Biochemist: The target is a bacterial DUF4258 domain-containing protein: MRKYVLSSHAKTVITERSIKTEWLEQVFAKPDKLDADPDDPDLKHAFGRIAEHGNRVLRVVYNDSVRPIMIVTVYFDRGMRNKP

The starting design is a 68-residue minibinder: QSPMASKINALLSALKNPDDPQDALRAAIDVAELLDEAVKTGKVSKKTVRKQQRRFKIDVRELMKAIQ

Predicted starting complex, target first:
Amino acid sequence: MRKYVLSSHAKTVITERSIKTEWLEQVFAKPDKLDADPDDPDLKHAFGRIAEHGNRVLRVVYNDSVRPIMIVTVYFDRGMRNKP
Amino acid sequence: QSPMASKINALLSALKNPDDPQDALRAAIDVAELLDEAVKTGKVSKKTVRKQQRRFKIDVRELMKAIQ
């Protein structure tokens, strides 16, 4: 798995929403879907369903043009719920 | 482009799709602070900051409608 750091925003959200490190790392390492950001070529959006959390889709937004990779934010994504 | 510009872009993405609007509100607060910093420090080009400010204004208006 690639080395990463968390932005201050990501750390805050992870704490407030009790996002488990294992969920974050599952989606970061083996996403169900990976999209480039439509407006920023440095950004990627990784999506993954979290079976142990109601199959909610976790979205990990990260900057892939810096090393270590910076995970900027993480949140449960409404737009990807119940999509094929 | 600068890491600050990408950080702002990533947080702008979080304004629209979180299933809990509190995550969008936190992202909005952090975008406002980063845009202010970008203007004061010049770390993001004026062209880029203006585009981000316009996007931010639109997305905040939509967020406020959605939480009413």

Where do they meet?

Structural biologist: Binder helix 1 lies across the target's strand residues L43, V72 and Y75. The following loop reaches target R56, F76 and R78, and helix 2 faces the target helix bearing H9, E16 and R17. All structures and binding outcomes here are predicted, not measured.

Biochemist: Each round mutates the best binder so far, our reference. Does P18A with D59Y enhance binding?

Structural biologist: Yes, in the prediction, and this becomes the reference. Loop residue 18 still rests against target Y75, while position 59 in helix 3 makes no lasting contact either way. Binder K16 and N17 gain contacts with target R78 and R59, so the loop may settle better, but neither mutation can be credited alone.

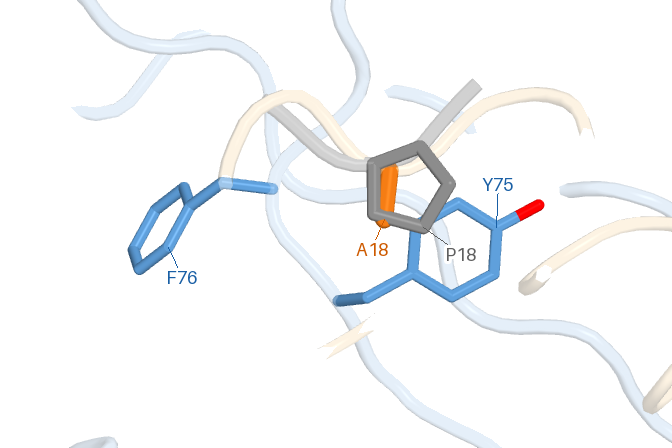
P18A beside target Y75 and F76, with the old side chain gray, the new one orange and target residues blue. Dashes in these pictures mark polar contacts in a single prediction; the description keeps to bonds found in a majority of the models.

Biochemist: Would A14F with Y59E raise or lower binding?

Structural biologist: Lower it sharply, the model suggests. A14 in helix 1 touches only target Y75; phenylalanine also reaches H9, V13 and T73. However, binder A10 and L11 lose target V61 and T73, so the ring may wedge the helix away. Position 59 stays off the interface.

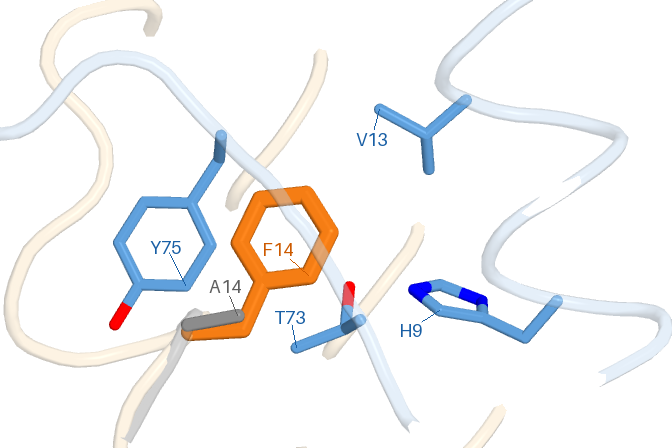
A14F with target H9, V13, T73 and Y75.

Biochemist: Is A5L with K16A better, worse or the same?

Structural biologist: Much worse, as modelled, and the binder docks differently. In helix 1, residue 5 loses its faint contact with target D40, and residue 16 trades a backbone hydrogen bond to target R78 for one to H9.

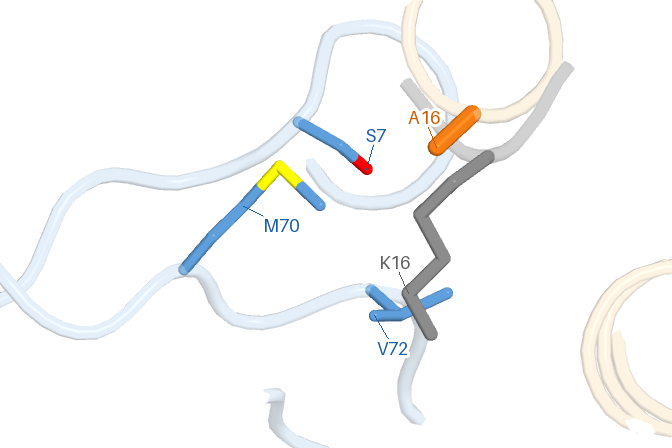
K16A, with the old binder laid onto the new pose, near target S7, M70 and V72.

Biochemist: What is the outcome of K16P with D20G?

Structural biologist: A large predicted reduction, with no reliable pose. In the reference, K16 bonds to target R78 and loop residue D20 pairs with target R17. Proline could distort the end of helix 1, and glycine removes that charge.

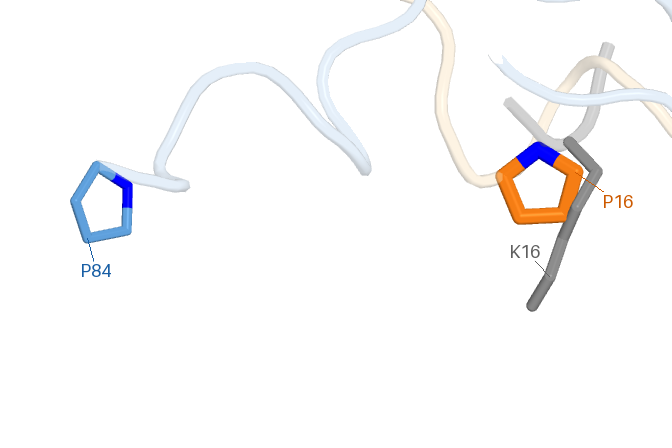
K16P with target P84.

Biochemist: If I order S6D with N17L, should I expect tighter or weaker binding?

Structural biologist: Much weaker, by the prediction. S6 in helix 1 hydrogen-bonds to target D40. Aspartate finds target N63 instead, but sits near D40 and D42, which probably repel it. At the helix's end, leucine keeps N17's backbone bond to target R78 but loses its packing against R59 and Y75.

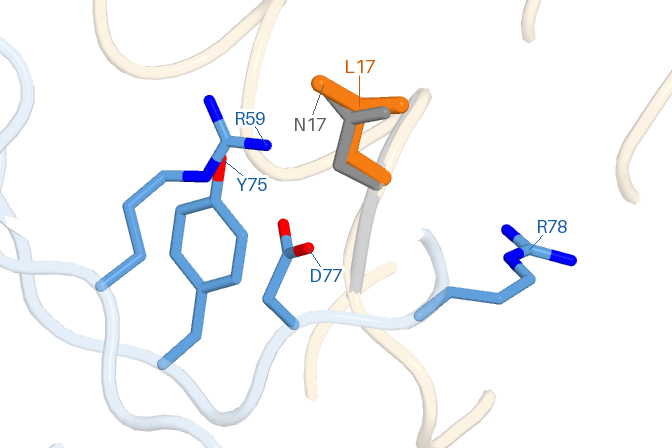
N17L with target R59, Y75, D77 and R78.

Biochemist: Does A27Q with Y59I enhance binding?

Structural biologist: No, predicted binding falls steeply, and no pose is trustworthy. A27 in helix 2 only grazes target H9, and Y59 has no stable contact. Glutamine might crowd the interface, but the contacts don't settle it.

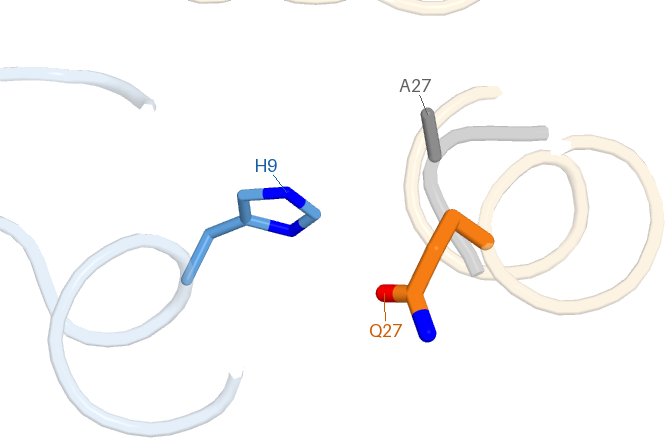
A27Q, laid onto the earlier design's pose, beside target H9.

Biochemist: Relative to the reference, would A10I with R55E raise or lower binding?

Structural biologist: Lower it greatly, in the model. A10 in helix 1 nestles among target L43, V61 and V72. Isoleucine loses V72, and binder N9 loses its bond to target D40, suggesting a poor fit. Reversing the charge at 55 in helix 3 also removes a salt bridge to target D39.

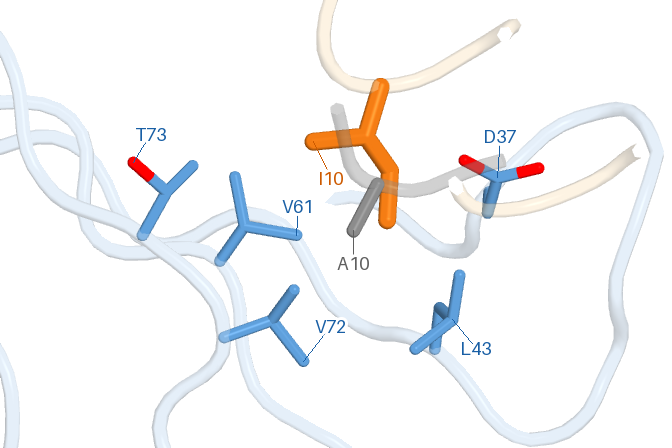
A10I with target D37, L43, V61, V72 and T73.

Biochemist: Is N17Y with A18E better, worse or the same?

Structural biologist: Far worse, as computed, with no dependable placement. Both original residues lie against target Y75, and N17 also contacts R59 and R78. Two larger side chains may overfill this turn.

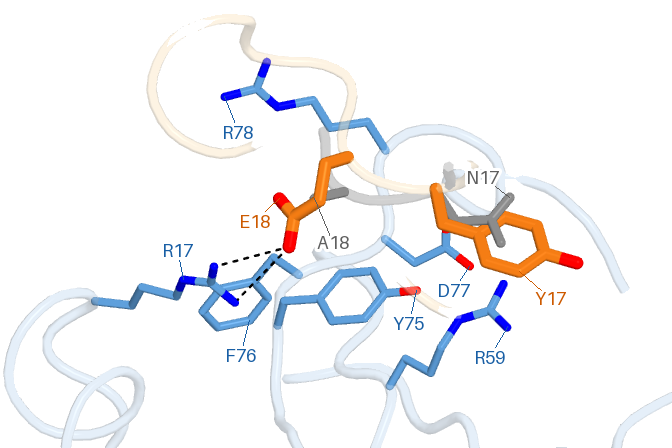
N17Y and A18E with target R17, R59, Y75, F76, D77 and R78.

Biochemist: What comes of L11S with R26V?

Structural biologist: A large reduction in predicted binding. L11 in helix 1 packs against target H9 and T73, while R26 in helix 2 touches H9 and pairs with E16. Neither shorter replacement holds a contact, probably for lack of reach.

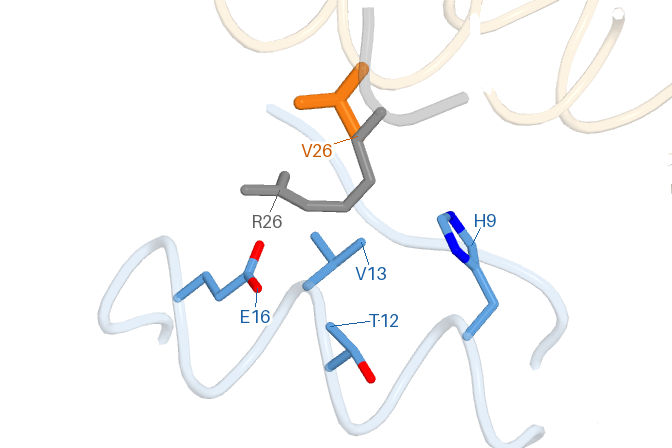
R26V with target H9, T12, V13 and E16.

Biochemist: Would A18G with R55N be a better or worse one to order?

Structural biologist: Much worse, the prediction says. Without alanine's methyl group, residue 18 only brushes target Y75, and the loop may be floppier. Asparagine at 55 gives up the salt bridge to target D39. Either loss could matter.

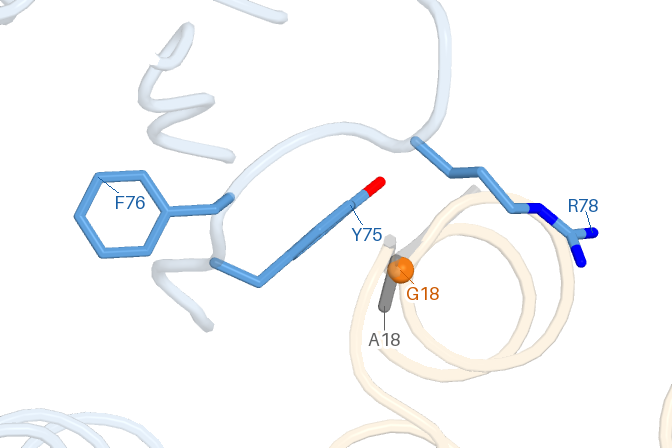
A18G with target Y75, F76 and R78.

Biochemist: Does S13R with Q22F enhance binding?

Structural biologist: No, modelled binding drops heavily. In helix 1, residue 13 swaps a backbone bond to target Y75 for salt bridges to D37 and D39. In helix 2, residue 22 goes from skimming target R17 to packing against E16 and R17. But binder N17 loses target R59 and Y75, so the new contacts may come at the expense of the existing fit.

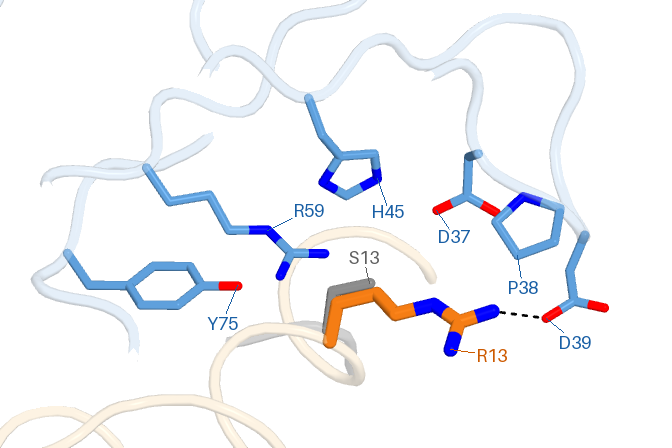
S13R with target D37, P38, D39, H45, R59 and Y75.

Biochemist: Would A18E with D19N raise or lower binding?

Structural biologist: Lower it substantially, as predicted. Binder E18 keeps target Y75 and pairs with R17, while binder D20 loses that same partner, perhaps through competition. Neutral N19 retains the loop's backbone bond to target F76 but loses the R56 salt bridge.

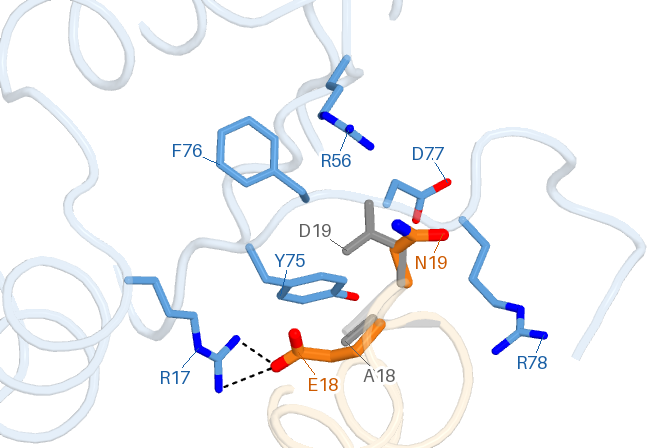
D19N and A18E with target R17, R56, Y75, F76, D77 and R78.

Biochemist: How does K7E with I29K compare with the reference?

Structural biologist: It is predicted to bind better and becomes the reference. Residue 7 in helix 1 leans on target V72 with either charge, and residue 29 in helix 2 makes no persistent contact. Binder L11 regains V72, but the contacts otherwise explain little.

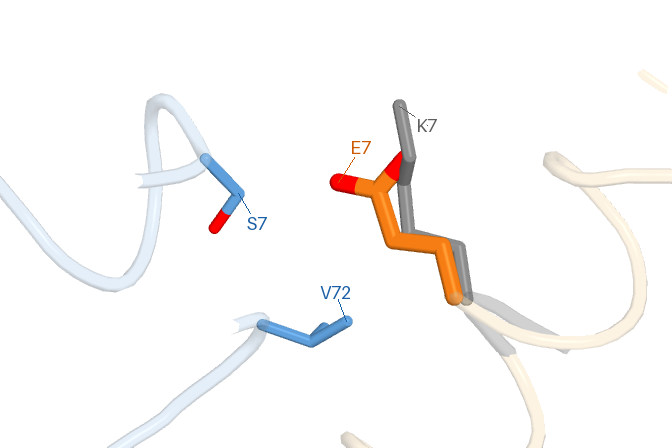
K7E with target S7 and V72.

Biochemist: What is the outcome of Q1E with A10R?

Structural biologist: A steep predicted reduction, with no credible pose. Terminal Q1 had a backbone bond to target D42, where glutamate would bring a like charge. Arginine is probably too large and polar for A10's hydrophobic seat among target L43, V61 and V72.

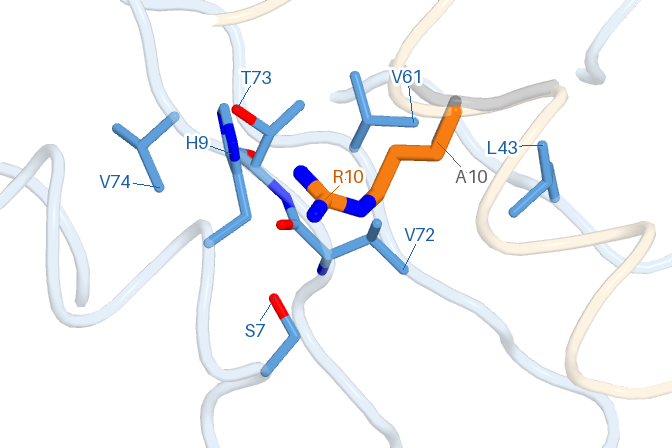
A10R, laid onto the earlier design's pose, with target S7, H9, L43, V61, V72, T73 and V74.

Biochemist: If I order L11E with R26M, should binding improve or drop?

Structural biologist: Expect a drop. Binder E11 hydrogen-bonds to target H9 and T73 and pairs with R17, but loses leucine's packing against V72. Uncharged M26 forfeits the salt bridge to target E16. The new polar contacts apparently don't compensate.

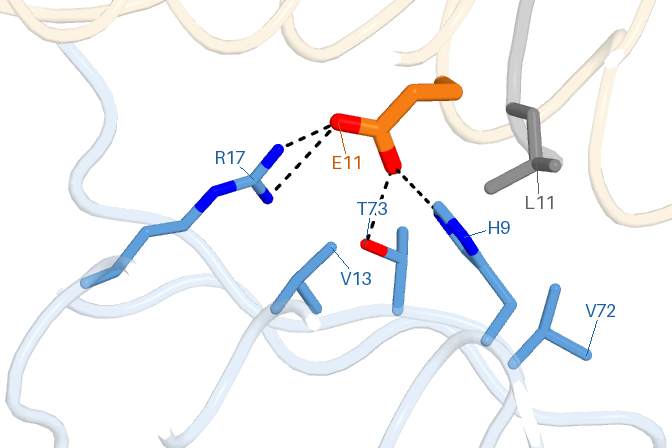
L11E with target H9, V13, R17, V72 and T73.

Biochemist: Does S13Q with D19Y enhance binding?

Structural biologist: No, predicted binding is about unchanged, so the reference stays. Binder Q13 touches target H45 instead of bonding to Y75. Y19 loses the salt bridge to target R56 but keeps the F76 backbone bond and R78 packing, so that charge pair appears dispensable here.

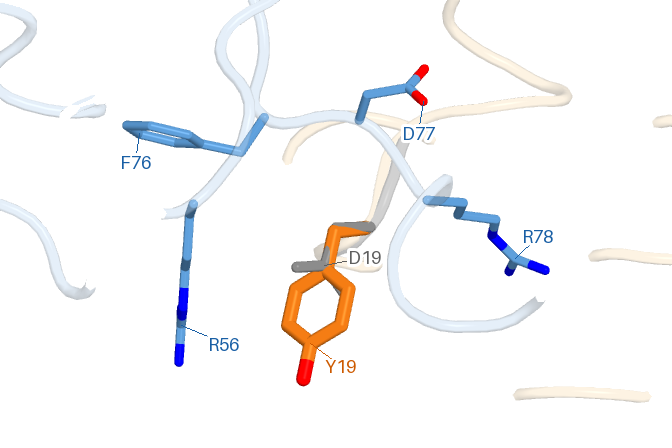
D19Y with target R56, F76, D77 and R78.

Biochemist: Would D20Y with V31T raise or lower binding?

Structural biologist: Raise it, the model indicates, giving a new reference. Tyrosine gives up D20's salt bridge to target R17, but packs against R17 and F76 and hydrogen-bonds to H53 and R56. A ring with a polar tip suits this mixed surface. Residue 31 in helix 2 stays out of contact, so tyrosine is the likelier cause, though it isn't tested alone.

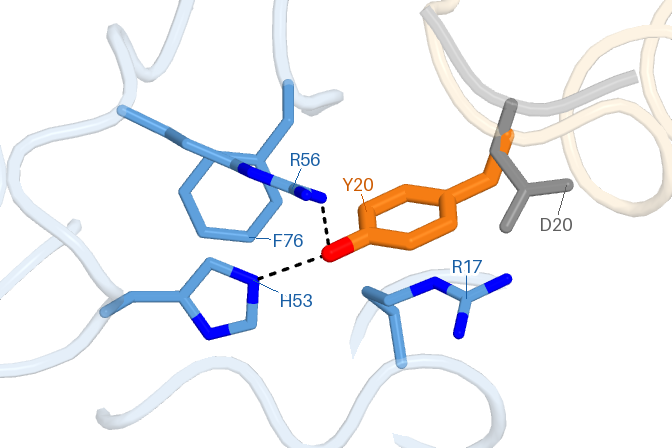
D20Y with target R17, H53, R56 and F76.

Biochemist: Is D19E with D36I better, worse or the same?

Structural biologist: About the same in the prediction, so neither is kept. Glutamate preserves D19's salt bridges to target R56 and R81 and its backbone bond to F76, although binder Y20 loses its bond to R56. Position 36 in helix 2 holds no target contact either way.

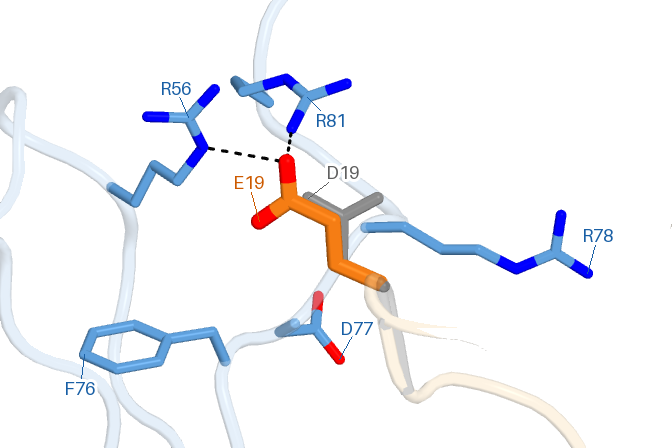
D19E with target R56, F76, D77, R78 and R81.

Biochemist: Which design comes out best overall?

Structural biologist: The one carrying K7E, P18A, D20Y, I29K, V31T and D59Y: QSPMASEINALLSALKNADYPQDALRAAKDTAELLDEAVKTGKVSKKTVRKQQRRFKIYVRELMKAIQ

It is predicted to bind far better than the starting design, with a confidently modelled interface.

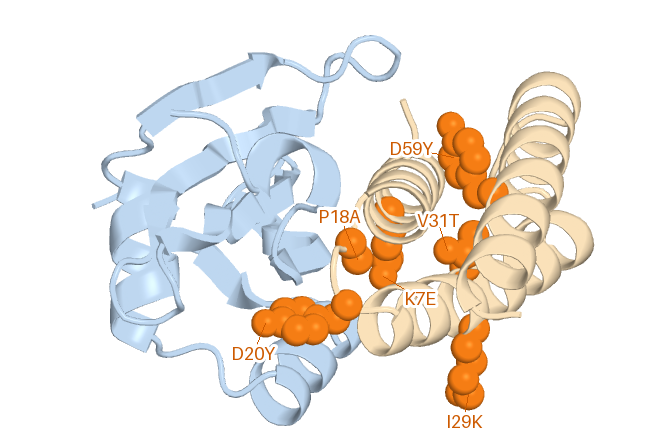
The final complex, target pale blue and binder pale orange, with side chains that differ from the start as orange spheres.

Biochemist: What does this target want from a binder?

Structural biologist: Since the mutations come in pairs, individual preferences are inferences. The predictions favor small residues at binder positions 10, 14 and 18, facing target L43, V61, V72 and Y75, and hydrophobic L11 against target H9 and V72. They favor neutral hydrogen-bonding S6 and N9 beside target D40, and preserved backbone bonds from K16, N17 and residue 19 to target R78 and F76. Position 19 tolerates aspartate, glutamate or tyrosine. Position 20 appears to suit tyrosine, with R26 facing target E16 and R55 left intact.

They disfavor bulk at 10, 14 or 17, glutamate or glycine at 18, polar replacements for L11, proline at 16, and added negative charge beside target D40 and D42. Extra contacts seem not to help when they disturb how helix 1 and its loop sit.